The target is an AAA+ ATPase domain-containing protein from Arachidicoccus soli, possibly a single domain of it. The binder is a 112-residue nanobody, numbered sequentially rather than by an antibody scheme.

Target sequence: MKERDFKHLPDMSDDWKNTFGEIPNSFIMLAFGDSGNGKSSFIMQIIREIMHLGTILYVALEEGISATVQRNINRAFAEDEYYTNIRFTDHTSNYETLFDYLKGRNRERFIIIDSLQYWDIDYRKYKRLKEAFPRKSFIFISHAEGKRPSGKTGINIYYDATVKVFVSHYVAHIISRGGRISNYVIWEAGALQHFGKKELNKLIKAKN

Starting nanobody: EVQLVESGGGLVQAGGSLRLSCVASGINVRKRSLAWYRQPPGNERDWVATIIGKRTHYADSVKGRFTVSRDNAKNTLYLQMNSLEPEDTATYYCWDIGNDIWGQGTLVTVSS

The two are predicted to dock like this:
Amino acid sequence: MKERDFKHLPDMSDDWKNTFGEIPNSFIMLAFGDSGNGKSSFIMQIIREIMHLGTILYVALEEGISATVQRNINRAFAEDEYYTNIRFTDHTSNYETLFDYLKGRNRERFIIIDSLQYWDIDYRKYKRLKEAFPRKSFIFISHAEGKRPSGKTGINIYYDATVKVFVSHYVAHIISRGGRISNYVIWEAGALQHFGKKELNKLIKAKN
Amino acid sequence: EVQLVESGGGLVQAGGSLRLSCVASGINVRKRSLAWYRQPPGNERDWVATIIGKRTHYADSVKGRFTVSRDNAKNTLYLQMNSLEPEDTATYYCWDIGNDIWGQGTLVTVSS
């Protein structure tokens, strides 16, 4: 008989494992970066990696359910994948409404907040959310100021998060559990244009 | 109303094979993300396999031995289990992920 102390996300791709290592079933991710650097594409790739384990609530605070968001979805998912596993909403946009929604039965397993800047919360409200729903995972999308998340709440979440992702020039720079460092190429052509082949290969090999 | 009914469980010798069925009503299995879970005696439910569109996913412990599939004409989800081990002994459940609907389960016992 075996004691099982650590549950991790099962059947993740080789790219996921190489990028994140072993991440707990319930995790906090903070993904931050400037517009136009591949942040939305990265988040859709994350969704595709986790959707076999439960449903996803995408809270579209910044852009709402826009043509751009729909296009990103259609590029990332077949209709029969998207239709049943991902729910998009803007009507649970304030903190208390979302909190009360998530207390209901059979609510989504993975919650994506796009973006933290449009969800006027402080660190205390963040901690309350995390503590109230220990079996759920949260992915917060944030703007950046340089190489840091924008705002005091973003910085505080950054230090608490299981996975920290800085998105710049179509590369995700990742610090995960235990200080593990990796880089993931979101879009090779865009990253090559910015970094060049030599520097991009150096980034891909930069693991701890 | 959505119902999922598992069948095909039973007693099988180690190394043997078994096919589980999950017959759906109230949904179209073609359009659903569906999963198999199992609950070993005295333990929590463990994820086994998921089918989403044309993609399949498997727990490490069953990969290469189990195959999830569906027959859209029969509105049925299948789990083909090969090279069974005593550690595969469990009650097996099918799950409609988006509706969060579970079947009643079917018991599989793998003897040495």

The target site comprises helical residues R48 and M51–L53, strand residues T55 and R87, and loops bearing P10, D11, G54, E79–N85, N106 and R135. All structures and binding outcomes here are computed, not measured. Each round edits the best design so far, called the template.

## Round 1

With S33D and T50I, the binder's predicted hold on the target loosens sharply. In the template, S33 in CDR1 hydrogen-bonds to target T84 and N85, and T50 in CDR2 to the backbone of target H52. The variant has no reliable pose, but replacing these small hydroxyl side chains with a charge and a hydrocarbon may disrupt both contacts.

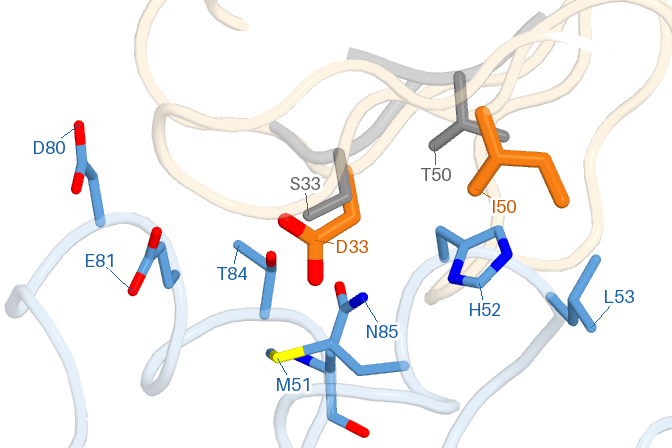
S33D and T50I overlaid on the template pose near target H52, T84 and N85, with old side chains gray, new ones orange and target residues blue. Only one of the repeated predictions is pictured each time, with dashes for its possible hydrogen bonds; a bond that most other predictions lack is treated as absent in the text.

## Round 2

Introducing S33A and I97M increases predicted affinity. Binder A33 gives up serine's side-chain hydrogen bonds but rests against target N85 and bonds to T84 through its backbone. In CDR3, M97 keeps isoleucine's contact with target G54 and adds a backbone hydrogen bond to T55. Flexible methionine may fit better, though neither edit is isolated. Both enter the template.

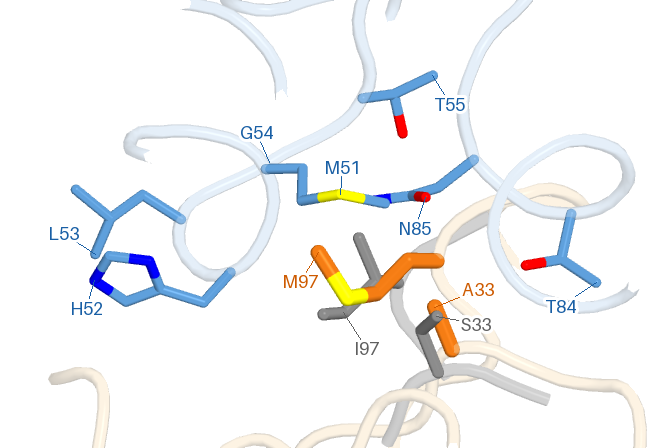
I97M and S33A near target G54, T55, T84 and N85.

## Round 3

The predicted verdict on I52N with R55M, both in CDR2, is a greatly impaired binder. Binder I52 lies against target M51, H52 and E81; asparagine instead bonds to the target Y82 backbone in a shifted pose. Methionine loses binder R55's contacts with target R48 and its salt bridge to E81. Lost nonpolar contact and lost charge pairing could both contribute.

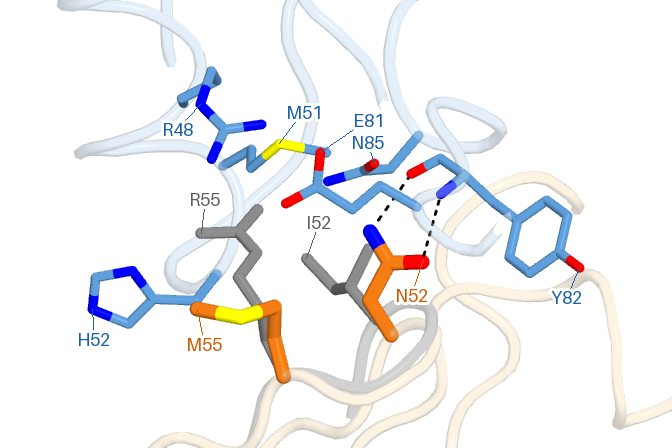
I52N and R55M near target R48, M51, H52, E81 and Y82.

## Round 4

The A33G, D100L variant's predicted binding roughly parallels the template's. Glycine only grazes target T84. In CDR3, leucine trades a hydrogen bond to target N106 for packing against T55, R87 and N106–E108, and the pose shifts. Gains and losses may cancel, and the template stays.

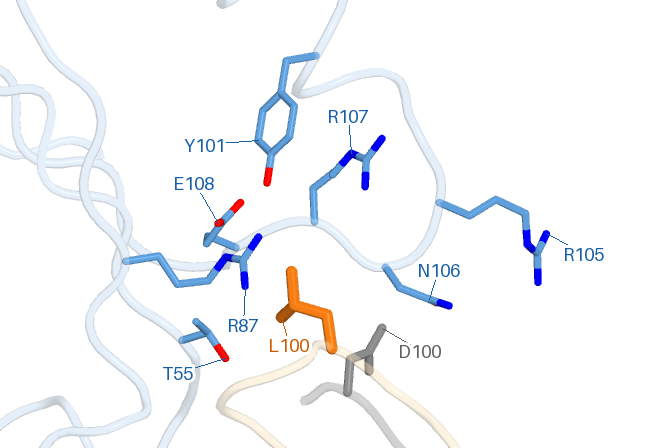
D100L near target T55, R87 and N106–E108.

## Round 5

With R32K, R55Y and Y58F, the modelled hold loosens greatly. In CDR1, lysine retains little of arginine's contact with target T84. Binder Y55 touches target E81 but cannot form a salt bridge, and no longer contacts R48. In CDR2, F58 preserves the backbone bond to target D11, so the other edits are likelier causes.

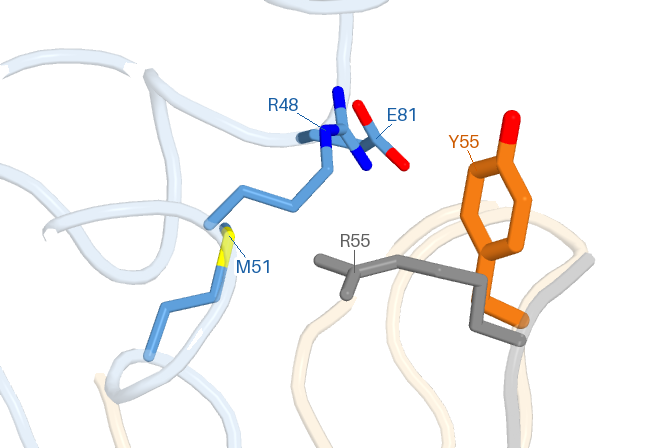
R55Y near target R48, M51 and E81.

## Round 6

Introducing I52D and Y58V sharply decreases predicted affinity. No dependable pose emerges to show whether binder position 58 still bonds to target D11. Aspartate would put a negative charge where isoleucine meets target M51 and acidic E81, plausibly a poor match.

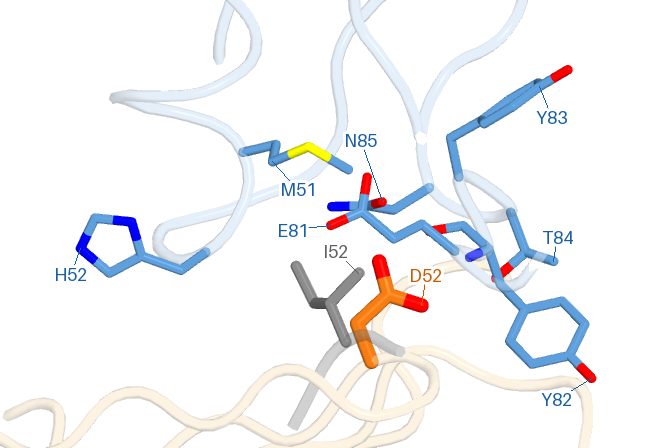
I52D near target M51, H52 and E81.

## Round 7

For I52E, K54I and G98E, the computed verdict is a much weaker binder, again without a trustworthy pose. The edits add acid and remove a CDR2 lysine near target E81, which may cause repulsion. Glutamate could also disturb the backbone-to-backbone bond between G98 in CDR3 and target T84.

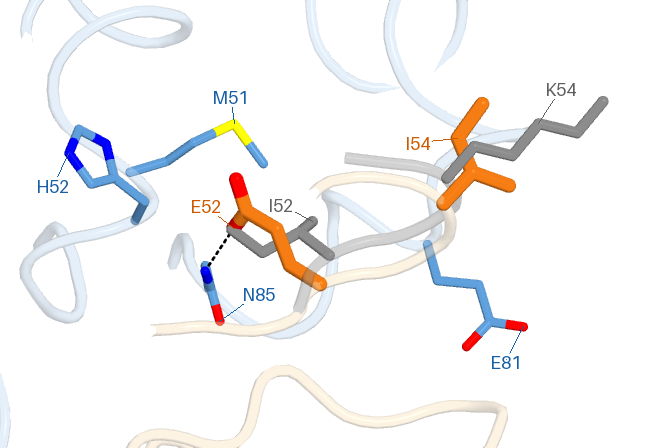
I52E and K54I near target M51, H52 and E81.

## Round 8

The R32Q, G53S, D100N variant is predicted to outperform the template. Binder Q32 hydrogen-bonds to target T84, where arginine only packed. In CDR2, S53 turns glycine's marginal contact into packing on target D80 and a bond to the E81 backbone. Binder N100 bonds to the target N106 backbone, and the pose shifts. Neutral hydrogen-bonding groups seem to suit these loops, and all three edits carry forward.

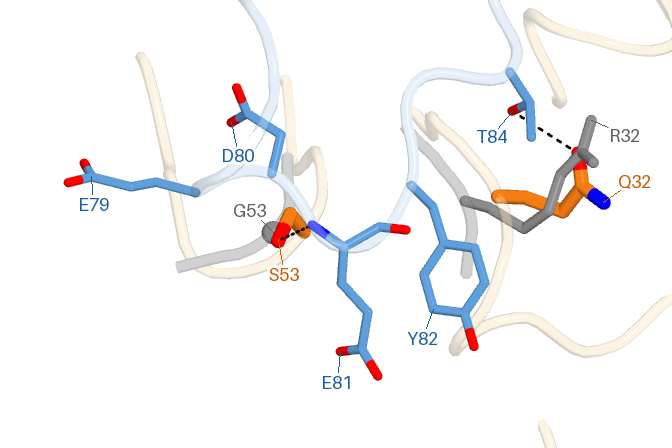
G53S and R32Q near target D80, E81, Y82 and T84.

## Round 9

With K31F, H57N and W95S, the predicted hold weakens drastically. In the template, K31 in CDR1 lies against target Y82, H57 in CDR2 contacts target D11 and H52, and W95 in CDR3 covers target T55. Removing two rings may cost packing, but the uncertain pose leaves the cause open.

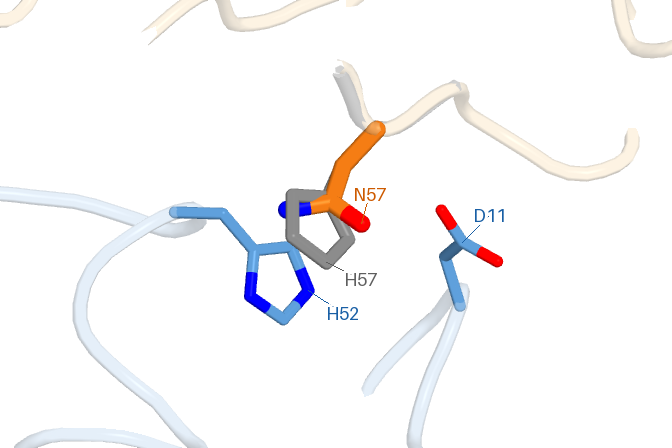
H57N overlaid on the template pose near target D11 and H52.

## Round 10

Introducing R30N and H57L greatly lowers expected affinity. In CDR1, asparagine loses arginine's salt bridge to target E81 and hydrogen bond to Y82. Leucine still touches target H52 but cannot hydrogen-bond to D11. Binder Y58 and K63 also release target D11, suggesting that histidine helps organize this patch.

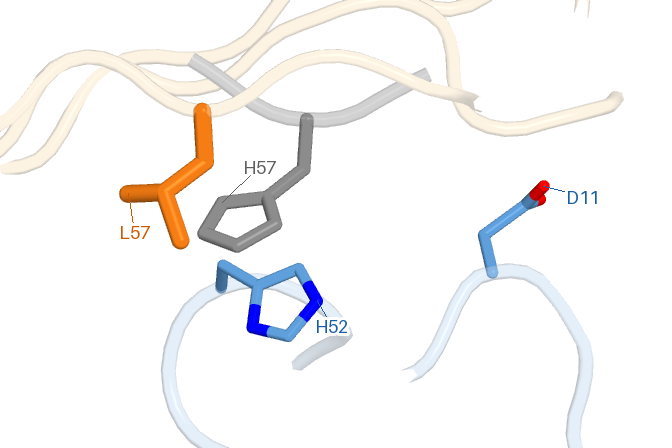
H57L near target D11 and H52.

## Round 11

The modelled verdict on T50I with T56S is a severely impaired binder, with no credible pose. Binder T56 in CDR2 only brushes target D11. T50I, shared with round 1, is the stronger suspect, since it removes the hydroxyl available to the target H52 backbone.

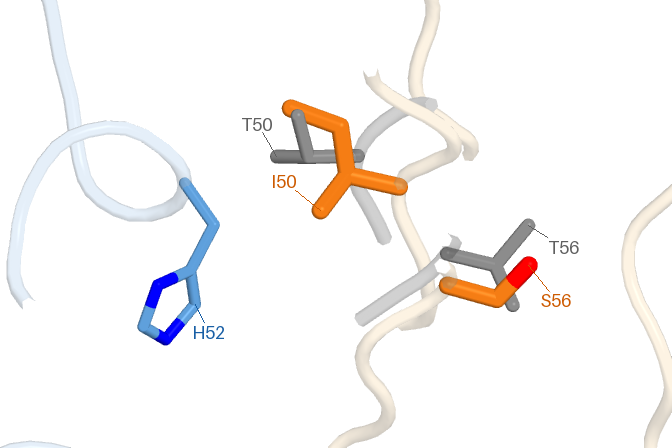
T50I and T56S near target H52.

## Round 12

The Y58P, M97Q variant falls far below the template in predicted binding, and its placement is uncertain. Proline lacks an amide hydrogen and restricts the backbone, which could break binder position 58's bond to target D11. Glutamine may replace methionine poorly against target G54 and N85.

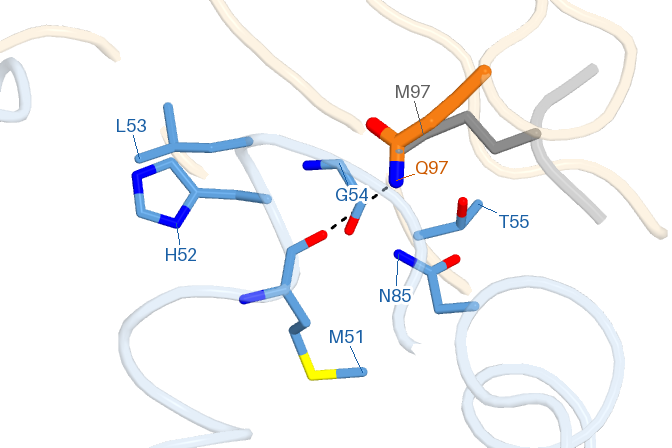
M97Q near target G54, T55 and N85.

## Round 13

With A33L and G98R, the computed hold loosens substantially. Leucine contacts target Y82 and N85 but loses alanine's backbone bond to T84. Arginine presses against target T84, which glycine now scarcely touches. Added bulk may crowd this loop despite the new contacts.

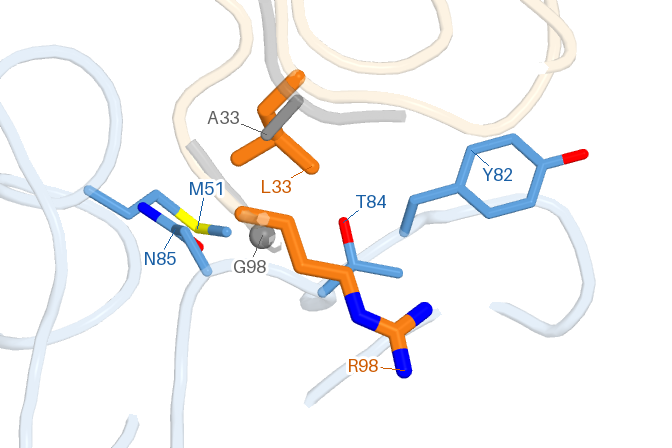
A33L and G98R near target Y82, T84 and N85.

## Round 14

Introducing H57F, G98R and N100D decreases predicted affinity by a wide margin. Phenylalanine keeps contact with target H52 but loses D11. Arginine bonds to the target T84 backbone yet approaches like-charged R87. Aspartate touches target N106 without hydrogen-bonding. Binder A33 and Y58 also lose their backbone bonds, so the damage may be spread across the interface.

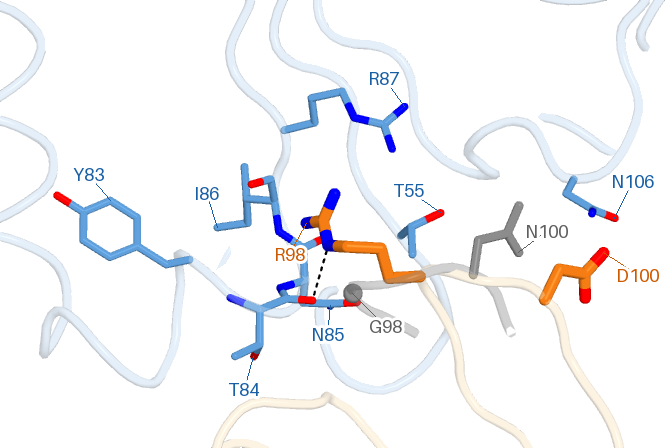
G98R and N100D near target T84, R87 and N106.

## Round 15

The predicted verdict on R30S with A33S is an improved binder. The restored S33 hydrogen-bonds to target T84 and N85 while keeping alanine's contacts. S30 gives up arginine's bonds to target E81 and Y82, but binder Q32, S53 and framework R70 now bond to Y82. R30 thus appears dispensable here, making H57L the likelier liability in round 10. Both edits are kept.

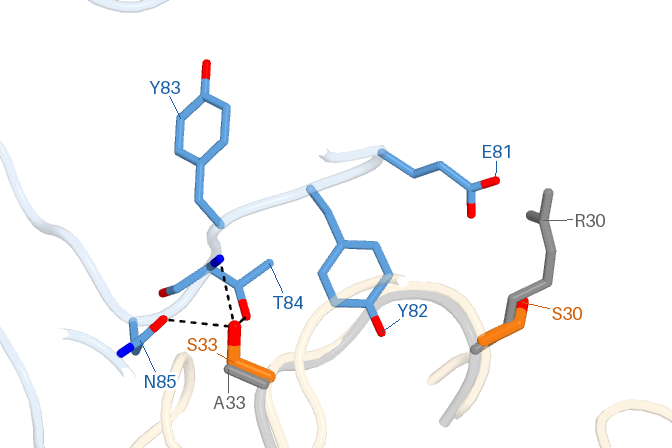
A33S and R30S near target E81, Y82, T84 and N85.

## What the target wants

The round 15 design is the best overall, with a confidently modelled interface and predicted binding far above the start. Its net edits are R30S, R32Q, G53S, I97M and D100N.

Final nanobody: EVQLVESGGGLVQAGGSLRLSCVASGINVSKQSLAWYRQPPGNERDWVATIISKRTHYADSVKGRFTVSRDNAKNTLYLQMNSLEPEDTATYYCWDMGNNIWGQGTLVTVSS

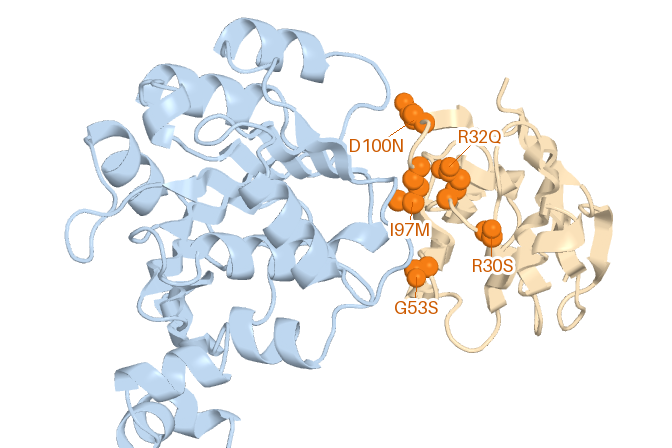
The final complex, with the target pale blue, the binder pale orange and side chains that differ from the start as orange spheres.

The predictions favor neutral hydrogen-bonding side chains along the target D80–N85 loop, supplied by binder Q32, S33 and S53, with binder N100 meeting target N106. They favor nonpolar packing from binder W47 on target P10, H52 and L53, binder I52 on target M51, and binder W95 and M97 around target G54. Binder T50 supplies a hydroxyl to target H52, while binder H57, the Y58 backbone and K63 hold target D11. Salt bridges join binder R55 to target D80 and binder E44 to target R135.

The predictions disfavor bulk or charge at binder positions 33 and 98, polar or acidic residues at 52, proline at 58, and replacing T50, R55 or H57. Because every round combines edits, these individual preferences remain inferences.